# Tuning a minibinder against an Rrf2 family regulator

The starting design is a 75-residue minibinder that rests two helices against an Rrf2 family transcriptional regulator from Candidatus Shapirobacteria.

Target: MITISKKVEYSIELLSFLIKTGDKAVSLMEVSKKTGLPYRFLGQVAIDLRKGGIVEGREGKMGGYLLMKGWKDKTLFDLLTALGENKGMVKCLGLGEKCSRENGCKMRNIWQKLEMDFLNDLKKIKLNEI

Starting design: GLEEEFESAYDRLNVFVADYYDDDDEEFKADANVALDAFDEALELLEEGASEEEFEAAFEKAYNRFMEFKRKVLQ

Predicted complex (target, then binder):
Amino acid sequence: MITISKKVEYSIELLSFLIKTGDKAVSLMEVSKKTGLPYRFLGQVAIDLRKGGIVEGREGKMGGYLLMKGWKDKTLFDLLTALGENKGMVKCLGLGEKCSRENGCKMRNIWQKLEMDFLNDLKKIKLNEI
Amino acid sequence: GLEEEFESAYDRLNVFVADYYDDDDEEFKADANVALDAFDEALELLEEGASEEEFEAAFEKAYNRFMEFKRKVLQ
Repeated sequence: MITISKKVEYSIELLSFLIKTGDKAVSLMEVSKKTGLPYRFLGQVAIDLRKGGIVEGREGKMGGYLLMKGWKDKTLFDLLTALGENKGMVKCLGLGEKCSRENGCKMRNIWQKLEMDFLNDLKKIKLNEI
Repeated sequence: GLEEEFESAYDRLNVFVADYYDDDDEEFKADANVALDAFDEALELLEEGASEEEFEAAFEKAYNRFMEFKRKVLQ
């Protein structure tokens, strides 16, 4: 079964909050209070999303995070890439692992194709569709 | 109030960390974690309903860690 990590789930919740707020910077503390998401974890997610060009930070007392201009052109694939979640959905394919069975894993090519097809489908879903 | 000042300071630390973050800079990451851990300690006291004196002391410690970190990064 394919599962979505808590990191991806929480990132989507943060993005949903930012989308509803619009062009105003949002305090991660406020997000944590209203969603119940762990504050320290939101900080780590925000670092990844900033590096991926999805959000930007604003310093100062009225600081926080807001969606970066052009965020509507970003996809679910871009999100997973920013979070480091675009690989290893099947154990045999991730982290440089190789099948320990004699003559290799018989299902490796099938899993590689399925993973690629899934990732390509994610490239078709824009973040503004969430 | 003191709680609002703490929350604003913690948000500012998070933005600062994100602005200067480099996956390959282990010293930066370690220094950032020192400041972040101090803020988490203060946040836990706030959430547990600790006395204002305990919370204020933890916040002061966390803020000093943040300022030390910021000075080191911006040199």

The binder's first helix makes most of the contacts, running from target M29 and K33, past Y39 and Y65, to I47 and R50. Its second helix gathers acidic side chains around target R40. All structures here are predicted, and the binding outcomes are computed from them rather than measured.

## 1. What does A to P at position 18 do?

Prediction: The design is expected to be a far weaker binder than the start. Binder A18, in the first helix, rests against target I47, but with proline no reliable pose emerges. Proline lacks a backbone NH and probably disrupts the helix.

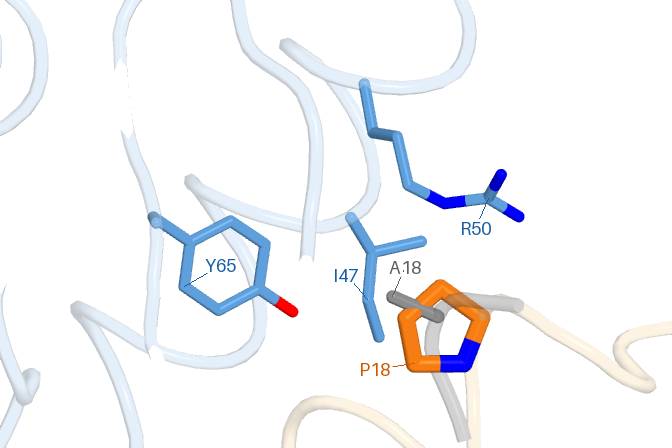
A to P at position 18 beside target I47, R50 and Y65, with the old side chain gray, the new one orange and target residues blue. Here and below, any dashes link polar atoms that lie close in one sampled model; the discussion ignores those that don't recur across predictions.

## 2. What about A to T at position 18?

Prediction: This design outperforms the start in silico and becomes the incumbent, the best so far and the base for further substitutions. Threonine still touches target I47, reaches R50 and Y65, and hydrogen bonds to Y65. Binder V15 gains a backbone hydrogen bond to target Y65, while binder D19 trades its salt bridge with target R50 for a backbone hydrogen bond. A small polar side chain seems to suit this spot.

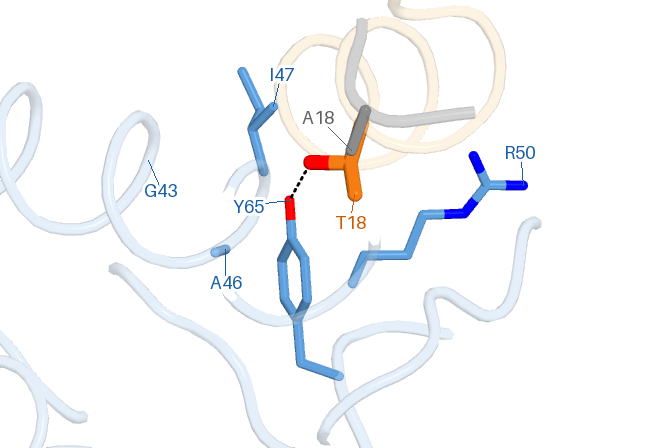
A to T at position 18, near target I47, R50 and Y65.

## 3. How does E to Y at position 7 fare?

Prediction: Predicted affinity is much lower, so E7 stays. Early in the first helix, this glutamate lies against target M29 and forms a salt bridge with K33. Tyrosine touches both and hydrogen bonds to K33, which apparently cannot replace the charge pairing.

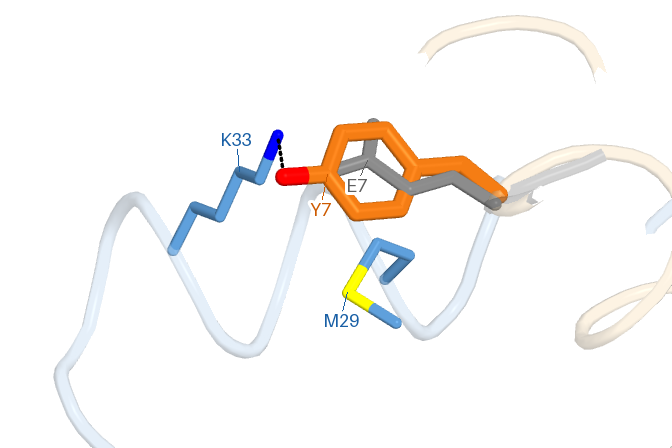
E to Y at position 7, with target M29 and K33.

## 4. What follows from D to N at position 11?

Prediction: The substitution is predicted to diminish binding sharply. From the middle of the first helix, D11 hydrogen bonds to target S27, Y39 and the M29 backbone. Asparagine loses these bonds and finds the target G63 backbone instead, and binder Y10 loses its backbone bond to target Y39. The network probably needs a carboxylate, whose oxygens both accept hydrogen bonds.

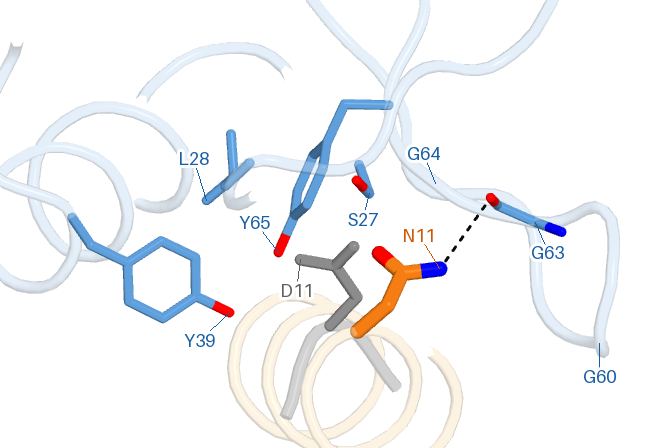
D to N at position 11, among target S27, Y39 and G63.

## 5. What happens with N to L at position 14?

Prediction: The design badly underperforms the incumbent in silico. One helical turn beyond position 11, binder N14 touches target Y39 and hydrogen bonds to it. Leucine's side chain cannot make that bond, a possible cause, though there is no dependable pose to inspect.

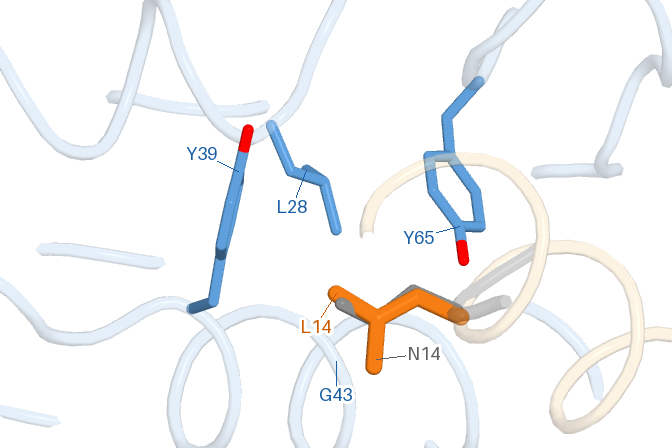
N to L at position 14, near target Y39 and Y65.

## 6. What does D to N at position 19 change?

Prediction: A stronger binder is expected, and the incumbent now carries N19. Near the end of the first helix, aspartate sits close to target E59, another negative charge. Asparagine keeps the backbone hydrogen bond to target R50 and settles against G57, bonding to its backbone. Both the new bond and relief from repulsion may contribute.

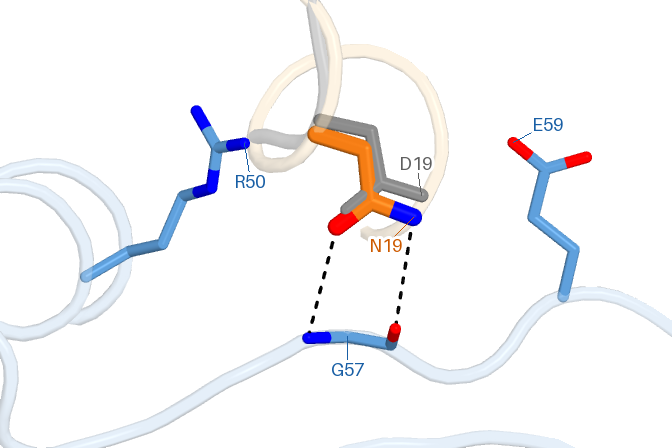
D to N at position 19, with target R50, G57 and E59.

## 7. How about D to Q at position 11?

Prediction: Predicted affinity is far lower, and D11 stays. Glutamine keeps a hydrogen bond to target S27 and reaches G63 and G64, but gives up the bonds to Y39 and the M29 backbone. Binder Y10 again loses its bond to target Y39. A longer amide seems no better at replacing aspartate.

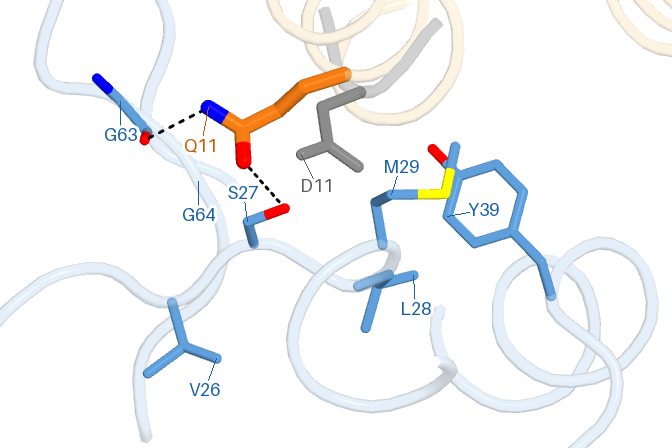
D to Q at position 11, among target S27, M29, Y39 and G63.

## 8. What comes of V to A at position 15?

Prediction: The design is expected to be a much weaker binder. From the first helix, V15 nestles against target G57, R58, E59, G64 and Y65, a surface formed mostly by strands. Alanine reaches only G57 and Y65, suggesting that valine's bulk is needed to fill the space.

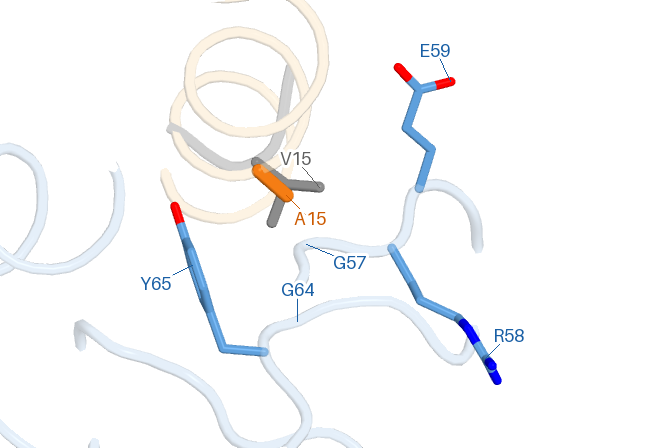
V to A at position 15, against target G57, R58, E59, G64 and Y65.

## 9. What is the effect of E to D at position 3?

Prediction: Predicted affinity is about the same, and the incumbent stands. Near the start of the first helix, E3 only grazes target K33, and the shorter aspartate has no lasting target contact. There seems little to lose here.

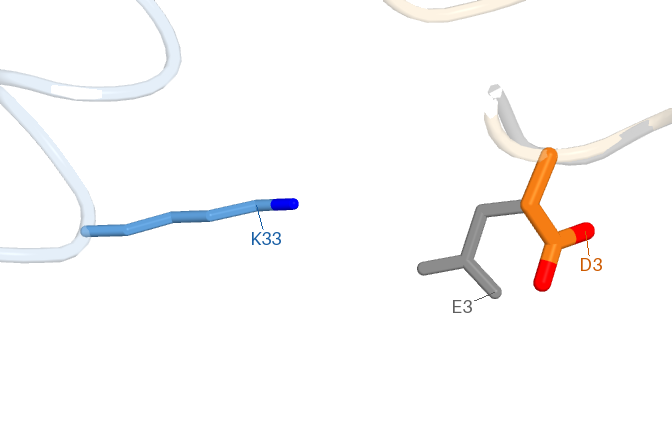
E to D at position 3, with target K33.

## 10. How does N to S at position 14 fare?

Prediction: The substitution is predicted to boost binding and joins the incumbent. Like asparagine, serine touches target Y39, hydrogen bonds to it, and bonds through its backbone to Y65. On the second helix, binder D40 now also presses against target R40. A smaller polar side chain may fit more easily, but the unchanged local contacts do not explain the gain.

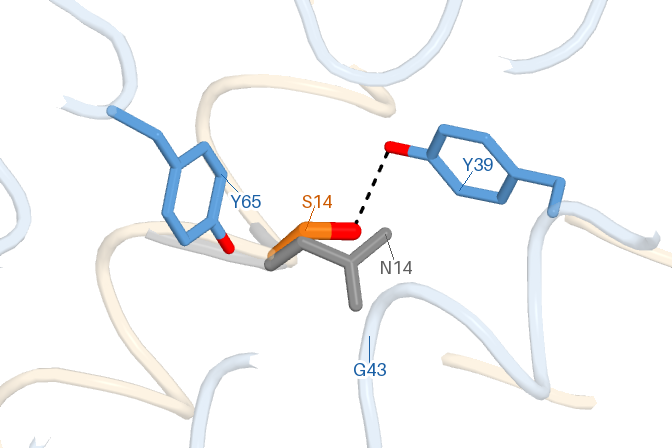
N to S at position 14, near target Y39, G43 and Y65.

## 11. What happens with T to I at position 18?

Prediction: The design underperforms in silico, so T18 stays. Isoleucine keeps contact with target I47, R50 and Y65, adding A46 and a backbone hydrogen bond to R50. However, threonine's bond to Y65 disappears, as does the bond from binder N19 to target G57. These polar links appear to matter more than extra nonpolar contact.

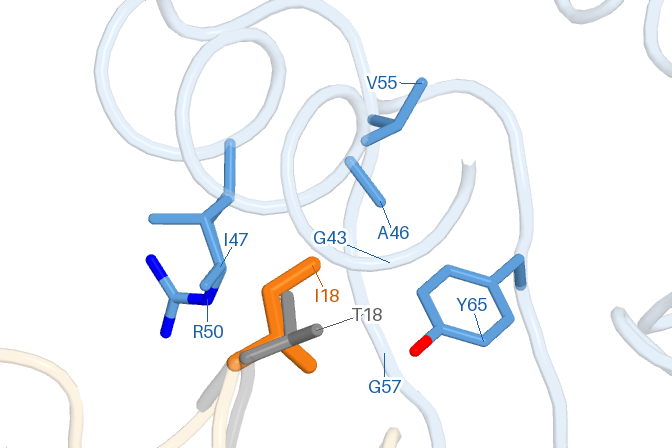
T to I at position 18, among target A46, I47, R50 and Y65.

## 12. What about S to Y at position 14?

Prediction: A weaker binder is expected, and S14 remains. Tyrosine spreads across target Y39, R40 and G43, and hydrogen bonds to R40 instead of Y39. Together with the leucine result, this suggests that the position favors a compact partner for Y39.

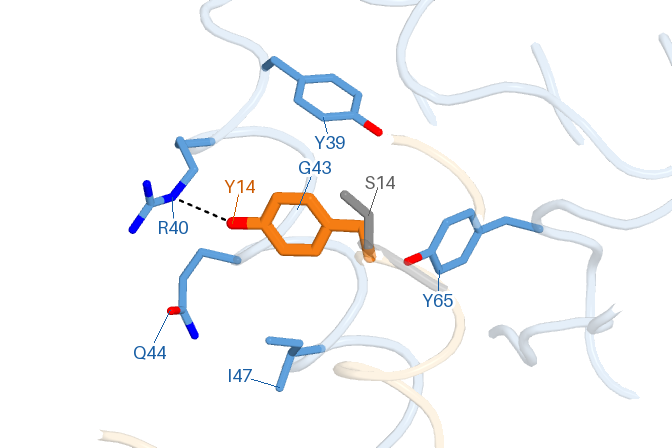
S to Y at position 14, beside target Y39, R40 and G43.

## 13. What does F to L at position 16 do?

Prediction: The design roughly ties the incumbent in silico and is not adopted. Either side chain at this first-helix position merely brushes target E59. Binder D40 loses its close packing against target R40, apparently at little cost.

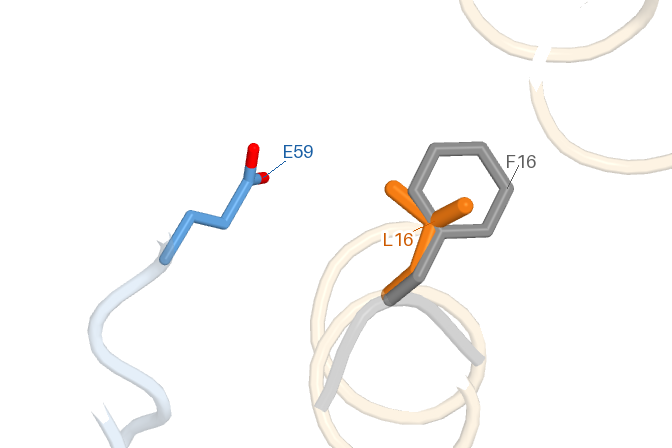
F to L at position 16, with target E59.

## 14. What follows from D to E at position 37?

Prediction: Binding is predicted to be essentially unchanged, so D37 stays. This second-helix aspartate forms a salt bridge with target R40, whereas glutamate makes only marginal contact. Binder D40 also pairs with that arginine, which may cushion the loss.

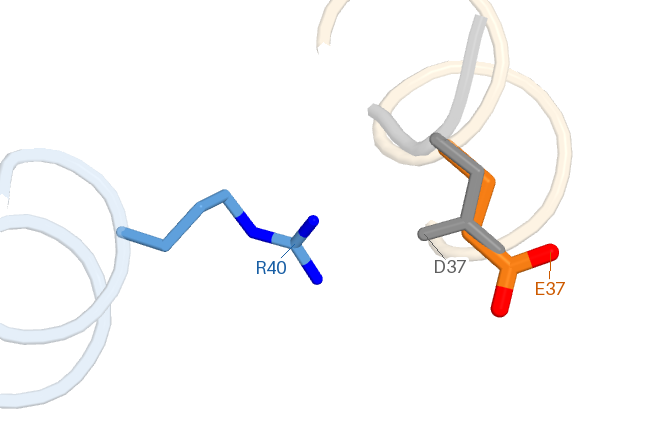
D to E at position 37, with target R40.

## 15. How about V to T at position 17?

Prediction: Predicted affinity hardly moves, and V17 is kept. Valine and the similarly shaped threonine both just skim target I47 from the first helix. Binder D40 again loses its packing against target R40 without evident harm.

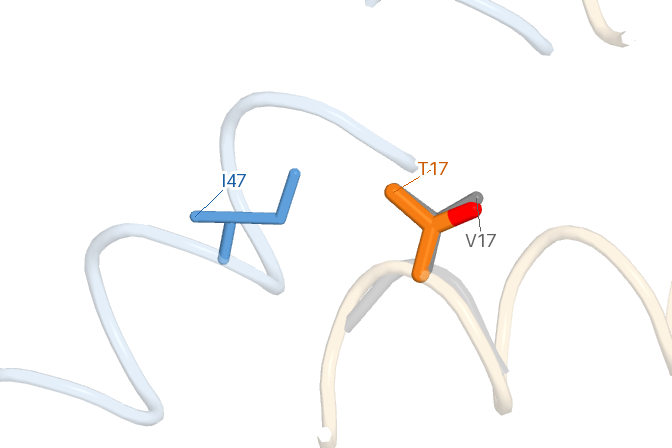
V to T at position 17, with target I47.

## 16. What comes of D to Y at position 11?

Prediction: The substitution is predicted to diminish binding severely. With tyrosine, the binder has no convincing placement. The large neutral ring probably cannot reproduce aspartate's hydrogen bonds to target S27, M29 and Y39.

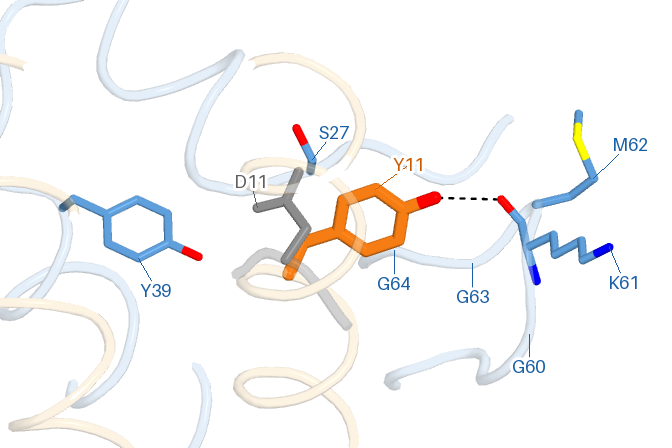
D to Y at position 11, near target S27, Y39 and G63.

## The best design and what the target favors

Design 10 is the best overall, carrying A to T at position 18, D to N at position 19 and N to S at position 14. Its interface is modelled with confidence, and its predicted affinity is far higher than the start's.

Final design: GLEEEFESAYDRLSVFVTNYYDDDDEEFKADANVALDAFDEALELLEEGASEEEFEAAFEKAYNRFMEFKRKVLQ

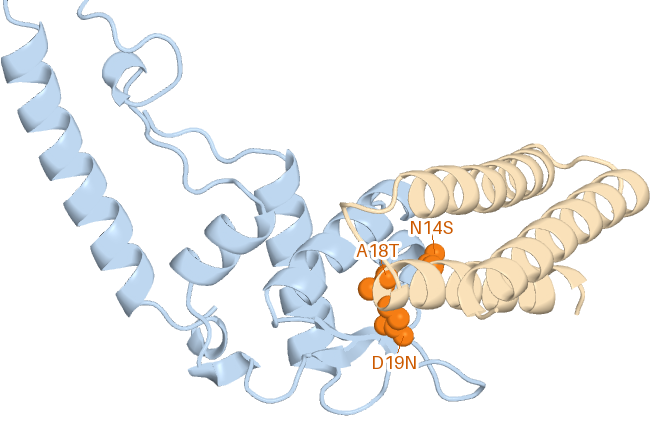
The final complex, with the target pale blue, the binder pale orange and the substituted side chains as orange spheres.

The predictions favor an interface carried by the binder's first helix. Position 7 wants a negative charge for target K33, position 11 an aspartate for target S27, M29 and Y39, and position 15 valine's nonpolar bulk against the strands. Small hydroxyl side chains do best at 14 and 18, bonding to target Y39 and Y65 respectively, while a neutral amide suits 19. The second helix offers acidic partners to target R40, and conservative substitutions at binder positions 3, 16, 17 and 37 make little computed difference.

On the same evidence, avoid proline at 18, neutral replacements at 7 or 11, shrinking 15, and a negative charge at 19 beside target E59. At 14 and 18, avoid trading the hydrogen bonds to the target's tyrosines for extra bulk.